# Editing a nanobody against a DUF309 protein

Our target was a DUF309 domain-containing protein from Nautiliaceae.

Target sequence: MNEFEKYKQYIINGQYFEAHEVLEEVWQELRKTDDEIQWAYKGLINAAVAMELKKRKRKEEVYKMVWGNFEKYRKFYELSEEIKKTAEFAEKYKPF

Starting nanobody, numbered sequentially along the chain: QVQLQESGGGSVQAGGSLTLSCAASGYSFDLFAMGWFRQAPGKENEGVAAISSSGRYTTYADSVKGRFTISRDNAKDTVYLRMNSLKPEDTAIYYCASLEVPSLSEDSVFYWGQGTQVTVSS

In silico complex, binder last:
Amino acid sequence: MNEFEKYKQYIINGQYFEAHEVLEEVWQELRKTDDEIQWAYKGLINAAVAMELKKRKRKEEVYKMVWGNFEKYRKFYELSEEIKKTAEFAEKYKPF
Amino acid sequence: QVQLQESGGGSVQAGGSLTLSCAASGYSFDLFAMGWFRQAPGKENEGVAAISSSGRYTTYADSVKGRFTISRDNAKDTVYLRMNSLKPEDTAIYYCASLEVPSLSEDSVFYWGQGTQVTVSS
Repeated sequence: MNEFEKYKQYIINGQYFEAHEVLEEVWQELRKTDDEIQWAYKGLINAAVAMELKKRKRKEEVYKMVWGNFEKYRKFYELSEEIKKTAEFAEKYKPF
Repeated sequence: QVQLQESGGGSVQAGGSLTLSCAASGYSFDLFAMGWFRQAPGKENEGVAAISSSGRYTTYADSVKGRFTISRDNAKDTVYLRMNSLKPEDTAIYYCASLEVPSLSEDSVFYWGQGTQVTVSS
């Protein structure tokens, strides 16, 4: 099961912290490069963090701000069909 | 309310050491990368060091590599900057920050601390 399938499965299970970790591990290696796909990973990580902040009952302003960083990387979700579908999946879990 | 409070700043002679601490409250510290930035008089903010949420990944400005160490203790909601072999060029206000990514860019910052002065004399 690849990292995007794990991410989606963790989100379905309400395990948003684990969802962010699985992509963060890959993203840390990608950020050593100039590959733009790194920003798509970061956007998806931000979506999971926003979901977790709401689950932890943090203020709406905090998880809205983090979700805003999922939005700012939106142009990078078109870099692959798998990422595009994963971002569409994450959108269904928008925490506000 | 999210609060980041730095401590441990002060004056030292060149070659000396200081350790800065930053206590976080009002948010989920273990979900965020953290960093240290500094601003010298008349200069722009400079990212100094950053650490991932788990503590497994760190990055440093070239000017401080080998001299400074960032670390975190998620049980105490605290991030540290151990500064060794200090130079007059390290004189600045040091800011703790919570980060979107463990990077040295200000674009990454969610919340800033209040700042603590570090002064290094010749």

Every structure and binding effect here was computed, and none was measured.

## Trial 1: P102A

Following P102A, the binder was predicted to bind about as tightly as the starting design. In its CDR3 loop, Pro102 had rested against target Trp27 and made a backbone hydrogen bond to Arg31. Alanine only grazed that patch. Contacts gained by CDR2 may have offset those lost by CDR3. The starting sequence remained our working design.

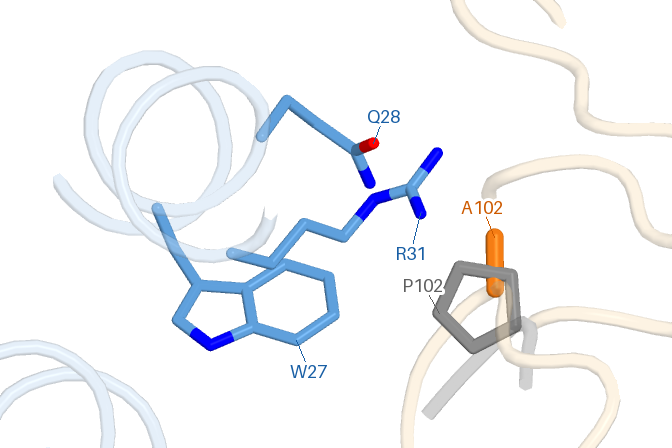
P102A near target Trp27, Gln28 and Arg31, with the old side chain gray, the new one orange and target residues blue. Throughout, dashed lines are the polar contacts of just the one model drawn; a bond that most other predictions lack is treated as absent in the text.

## Trial 2: Y27L

The Y27L variant was predicted to be a stronger binder than the working design. Tyr27, in CDR1, had only brushed target Arg58, and leucine made no lasting contact with the target, so the contacts did not explain the gain. Leu27 was carried forward.

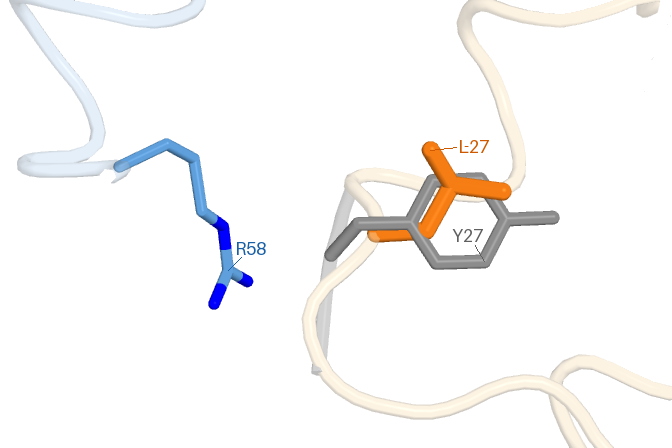
Y27L beside target Arg58.

## Trial 3: E100S

E100S came out far stronger than the working design in predicted binding. Glu100, in CDR3, had looked well connected, with hydrogen bonds to target Lys42, Asn46 and Tyr73 and a salt bridge to Lys72. Serine made just a backbone hydrogen bond to Asn46.

So why the gain? Elsewhere, binder Ser108 found a hydrogen bond to target Lys42, and binder Ser53 and Tyr57 reached target His20 and Glu25, respectively. Perhaps the smaller side chain let the loops settle better. Ser100 joined the working design.

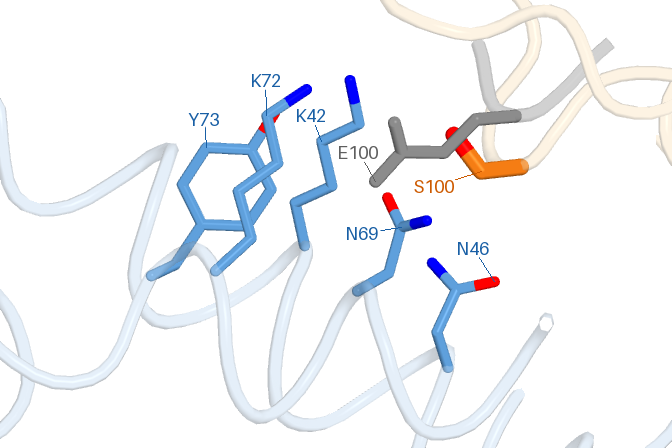
E100S among target Lys42, Asn46, Lys72 and Tyr73.

## Trial 4: L31R

Against the working design, L31R lost heavily on predicted affinity. Leu31, in CDR1, had nestled among target Phe17, Glu52, Leu53 and Arg56. The variant could not be placed reliably on the target, so we had no new contacts to read. A long, positive side chain probably suited neither the greasy residues there nor Arg56. We kept leucine.

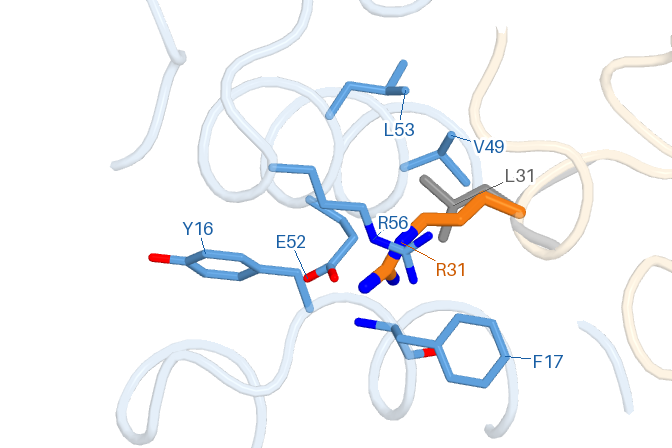
L31R laid onto the earlier design's pose, near target Phe17, Glu52, Leu53 and Arg56.

## Trial 5: D30W/L31F/S53A

D30W/L31F/S53A was expected to lower affinity sharply. Binder Asp30 had formed a salt bridge with target Arg56, Leu31 had filled the neighboring hydrophobic patch, and Ser53 in CDR2 had hydrogen-bonded to target His20. Again, no trustworthy pose emerged. Lost polar bonds or added bulk could have been responsible, but we could not single out an edit. None was kept.

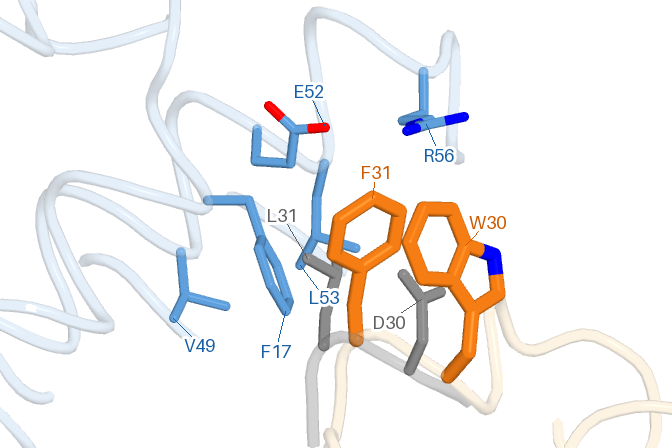
L31F and D30W near target Phe17, Leu53 and Arg56.

## Trial 6: S108G

Carrying S108G, the binder was predicted to be far weaker than the working design. Glycine removed the CDR3 hydroxyl that had hydrogen-bonded to target Lys42. Binder Ser100 also lost its backbone bond to target Asn46, although binder Asp107 gained one to target Lys72. Letting go of Lys42, perhaps along with a floppier loop, was the likely cost. The edit was dropped.

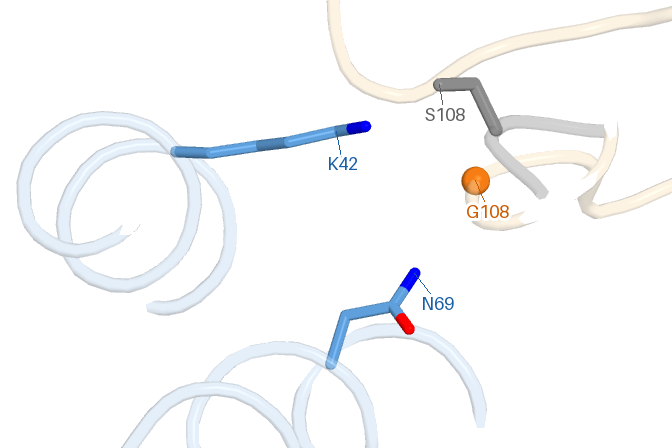
S108G near target Lys42 and Asn69.

## Trial 7: S108D

Following S108D, the binder was expected to hold the target more tightly. Aspartate turned serine's hydrogen bond with target Lys42 into a salt bridge. The shifts at binder Ser100 and Asp107 were the same as with glycine, yet the outcome reversed, which pointed to the charge pair as the source of the gain. We carried Asp108 forward.

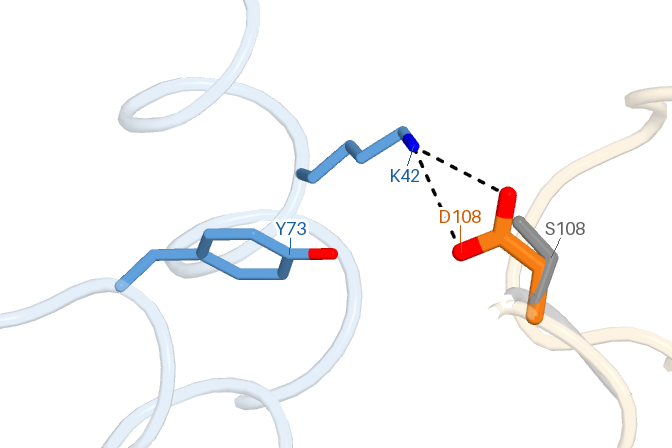
S108D near target Lys42 and Tyr73.

## Trial 8: D107Y

The D107Y variant was modelled as a weaker binder than the working design. In CDR3, tyrosine kept aspartate's backbone hydrogen bond to target Lys72 and added packing against Lys72 and Tyr73, while binder Ser100 regained target Asn46. Those additions did not explain the loss; possibly a negative charge near the lysine was worth more. Asp107 stayed.

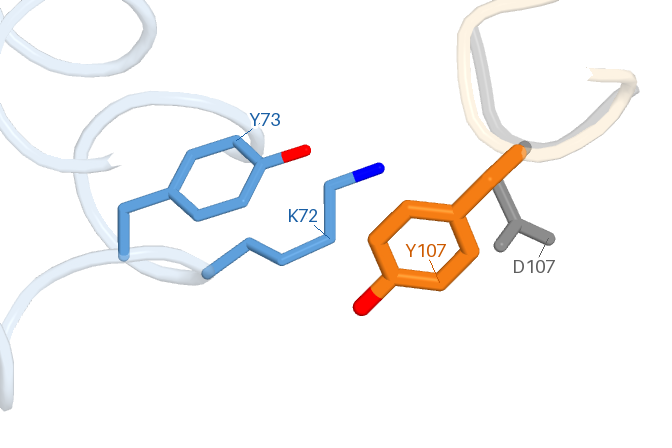
D107Y beside target Lys72 and Tyr73.

## Trial 9: L27R

Set beside the working design, L27R was far weaker in computed binding. Leucine had scarcely met target Arg58, whereas arginine brought its own positive charge close to it. Repulsion was the natural reading, and Leu27 remained.

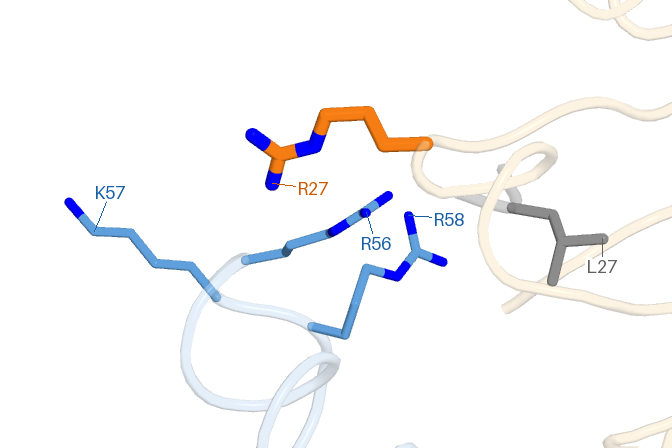
L27R near target Arg56, Lys57 and Arg58, with the old binder laid onto the new pose.

## Trial 10: S28K

Against the working design, S28K lost by a wide margin on predicted affinity. Ser28, in CDR1, had lain just within reach of target Leu53, Arg56 and Arg58. The lysine variant gave no dependable pose, but it plausibly suffered from putting positive charge beside those arginines. We kept serine.

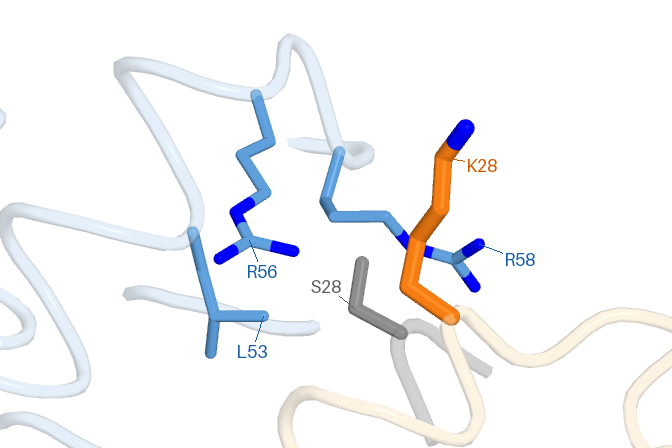
S28K near target Leu53, Arg56 and Arg58.

## Trial 11: G26H/F32W/T59V

G26H/F32W/T59V was expected to raise affinity. In CDR1, His26 preserved glycine's backbone hydrogen bond to target Arg58, while Trp32 kept phenylalanine's packing against target Leu53 and Val66 and extended it to Val62. In CDR2, Val59 leaned on target Arg31 as threonine had.

Broader hydrophobic coverage by tryptophan was an attractive explanation, but the edits came together, and other contacts shifted too. Binder Asp107, for instance, traded its backbone bond to target Lys72 for a salt bridge. All three edits entered the working design.

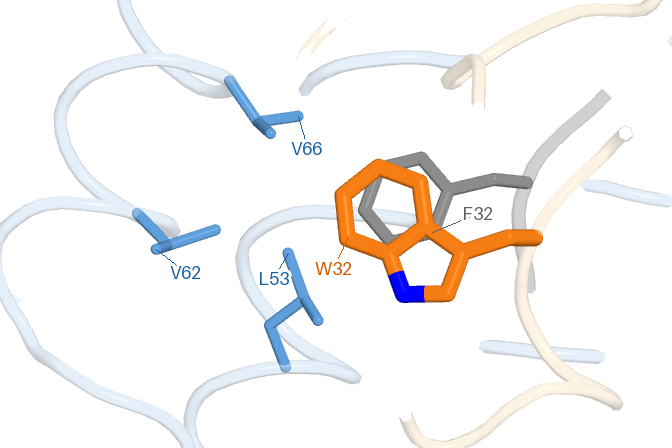
F32W against target Leu53, Val62 and Val66.

## Trial 12: S52Y

With S52Y, the binder was predicted to be much weaker than the working design. Ser52, in CDR2, had only skimmed target Glu24. Tyrosine pressed against it, and binder Asp107 lost its salt bridge to target Lys72. The large ring may have nudged the binder out of position. We retained Ser52.

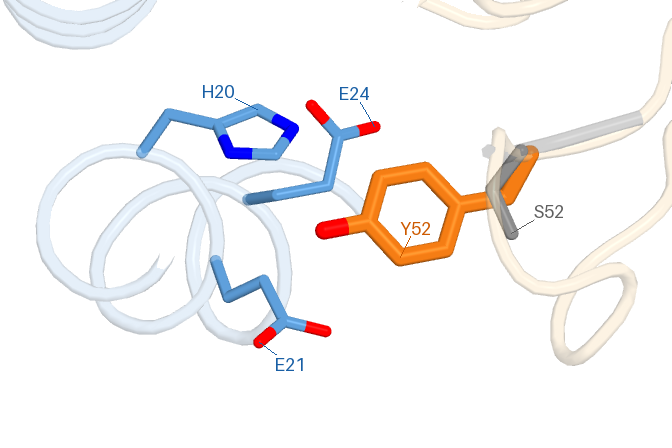
S52Y near target His20, Glu21 and Glu24.

## Trial 13: F110W

Following F110W, the binder was expected to bind far less tightly. Phe110, in CDR3, had covered target Met65 and Val66. Tryptophan did the same and also reached Asn69, so the contacts left the drop unexplained, though the larger ring may have fitted poorly. Phe110 stayed.

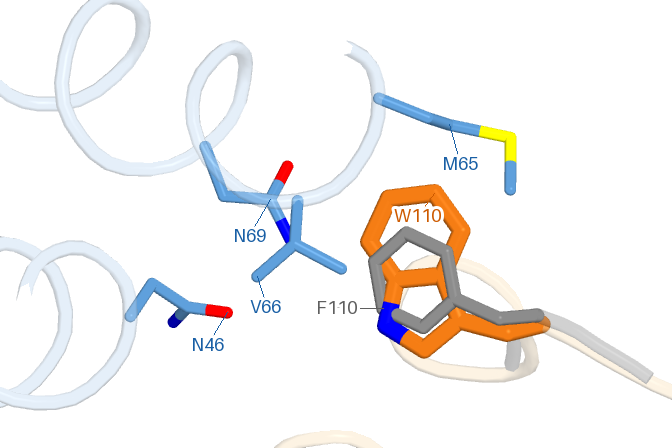
F110W near target Met65, Val66 and Asn69.

## Trial 14: D30Q

The D30Q variant was computed to be a far weaker binder than the working design. Neutral glutamine gave up aspartate's salt bridge to target Arg56, and next door, binder Leu31 slipped off target Leu53. That suggested the charge pair also helped to seat CDR1. We kept Asp30.

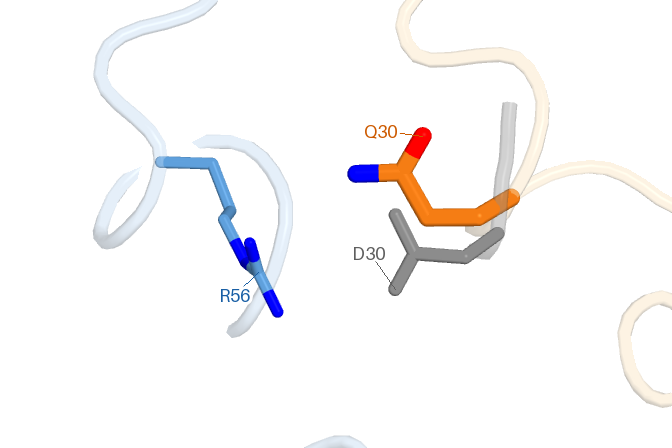
D30Q beside target Arg56.

## Trial 15: L31I

L31I and the working design were roughly equivalent in predicted binding. Isoleucine preserved leucine's packing against target Phe17, Glu52 and Leu53 and added Arg56. The patch apparently accepted either aliphatic shape. With no clear gain, Leu31 remained.

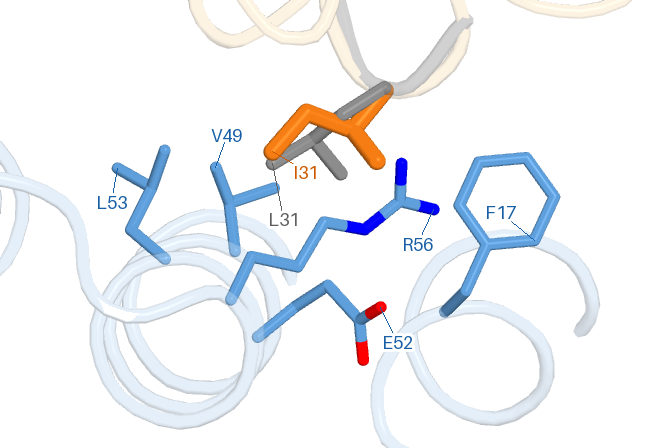
L31I among target Phe17, Glu52, Leu53 and Arg56.

## Trial 16: V59D/V101W/D108E

Against the working design, V59D/V101W/D108E lost badly on predicted affinity. Locally, each edit looked reasonable. Binder Asp59 replaced packing with a salt bridge to target Arg31, Trp101 met target Trp27, Lys42 and Ile45 as valine had, and Glu108 still paired with Lys42.

However, binder Pro102 lost its backbone bond to target Arg31, and binder Asp107 its salt bridge to target Lys72. Larger side chains may have displaced CDR3, but no edit was tested alone. All were discarded.

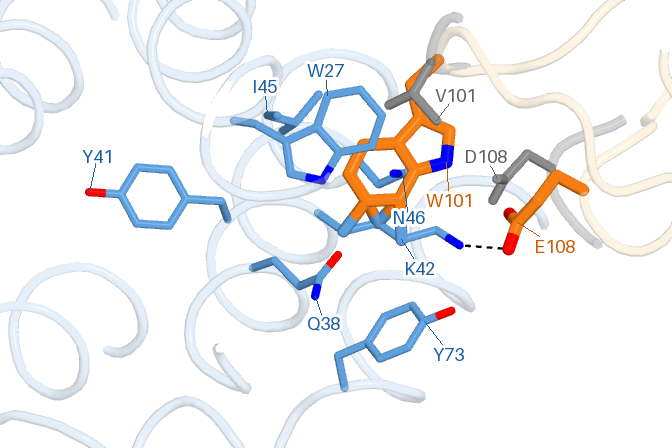
V101W and D108E near target Trp27, Lys42 and Ile45.

## What this target wants from a binder

The best design carried G26H/Y27L/F32W/T59V/E100S/S108D and was predicted to bind far more tightly than the start.

Final sequence: QVQLQESGGGSVQAGGSLTLSCAASHLSFDLWAMGWFRQAPGKENEGVAAISSSGRYTVYADSVKGRFTISRDNAKDTVYLRMNSLKPEDTAIYYCASLSVPSLSEDDVFYWGQGTQVTVSS

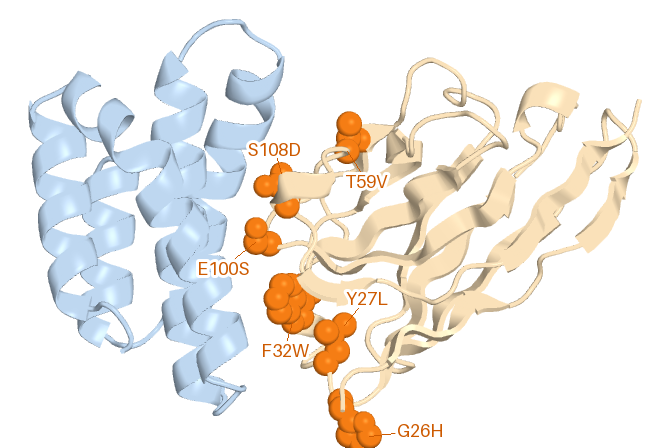
The final complex, with the target pale blue, the binder pale orange and side chains that differ from the start as orange spheres.

So what should you take away? First, the predictions favored acidic side chains facing the target's positive charges: binder Asp30 at Arg56, Asp108 at Lys42 and Asp107 at Lys72.

Second, they favored hydrophobic side chains sized to their sites. Leucine or isoleucine at binder position 31 suited target Phe17 and Leu53. Binder Trp32, Phe110 and Tyr111 covered the target's Val62, Met65 and Val66 surface, while binder Val101 and Pro102 lay against target Trp27. At binder positions 52 and 100, serine did better than the larger alternatives tried.

Finally, the predictions argued against positive charge at binder positions 27, 28 and 31, glycine at 108, and added bulk at 52, 107 or 110. Extra contacts alone were a poor guide to predicted affinity; matching charge and size appeared to matter more.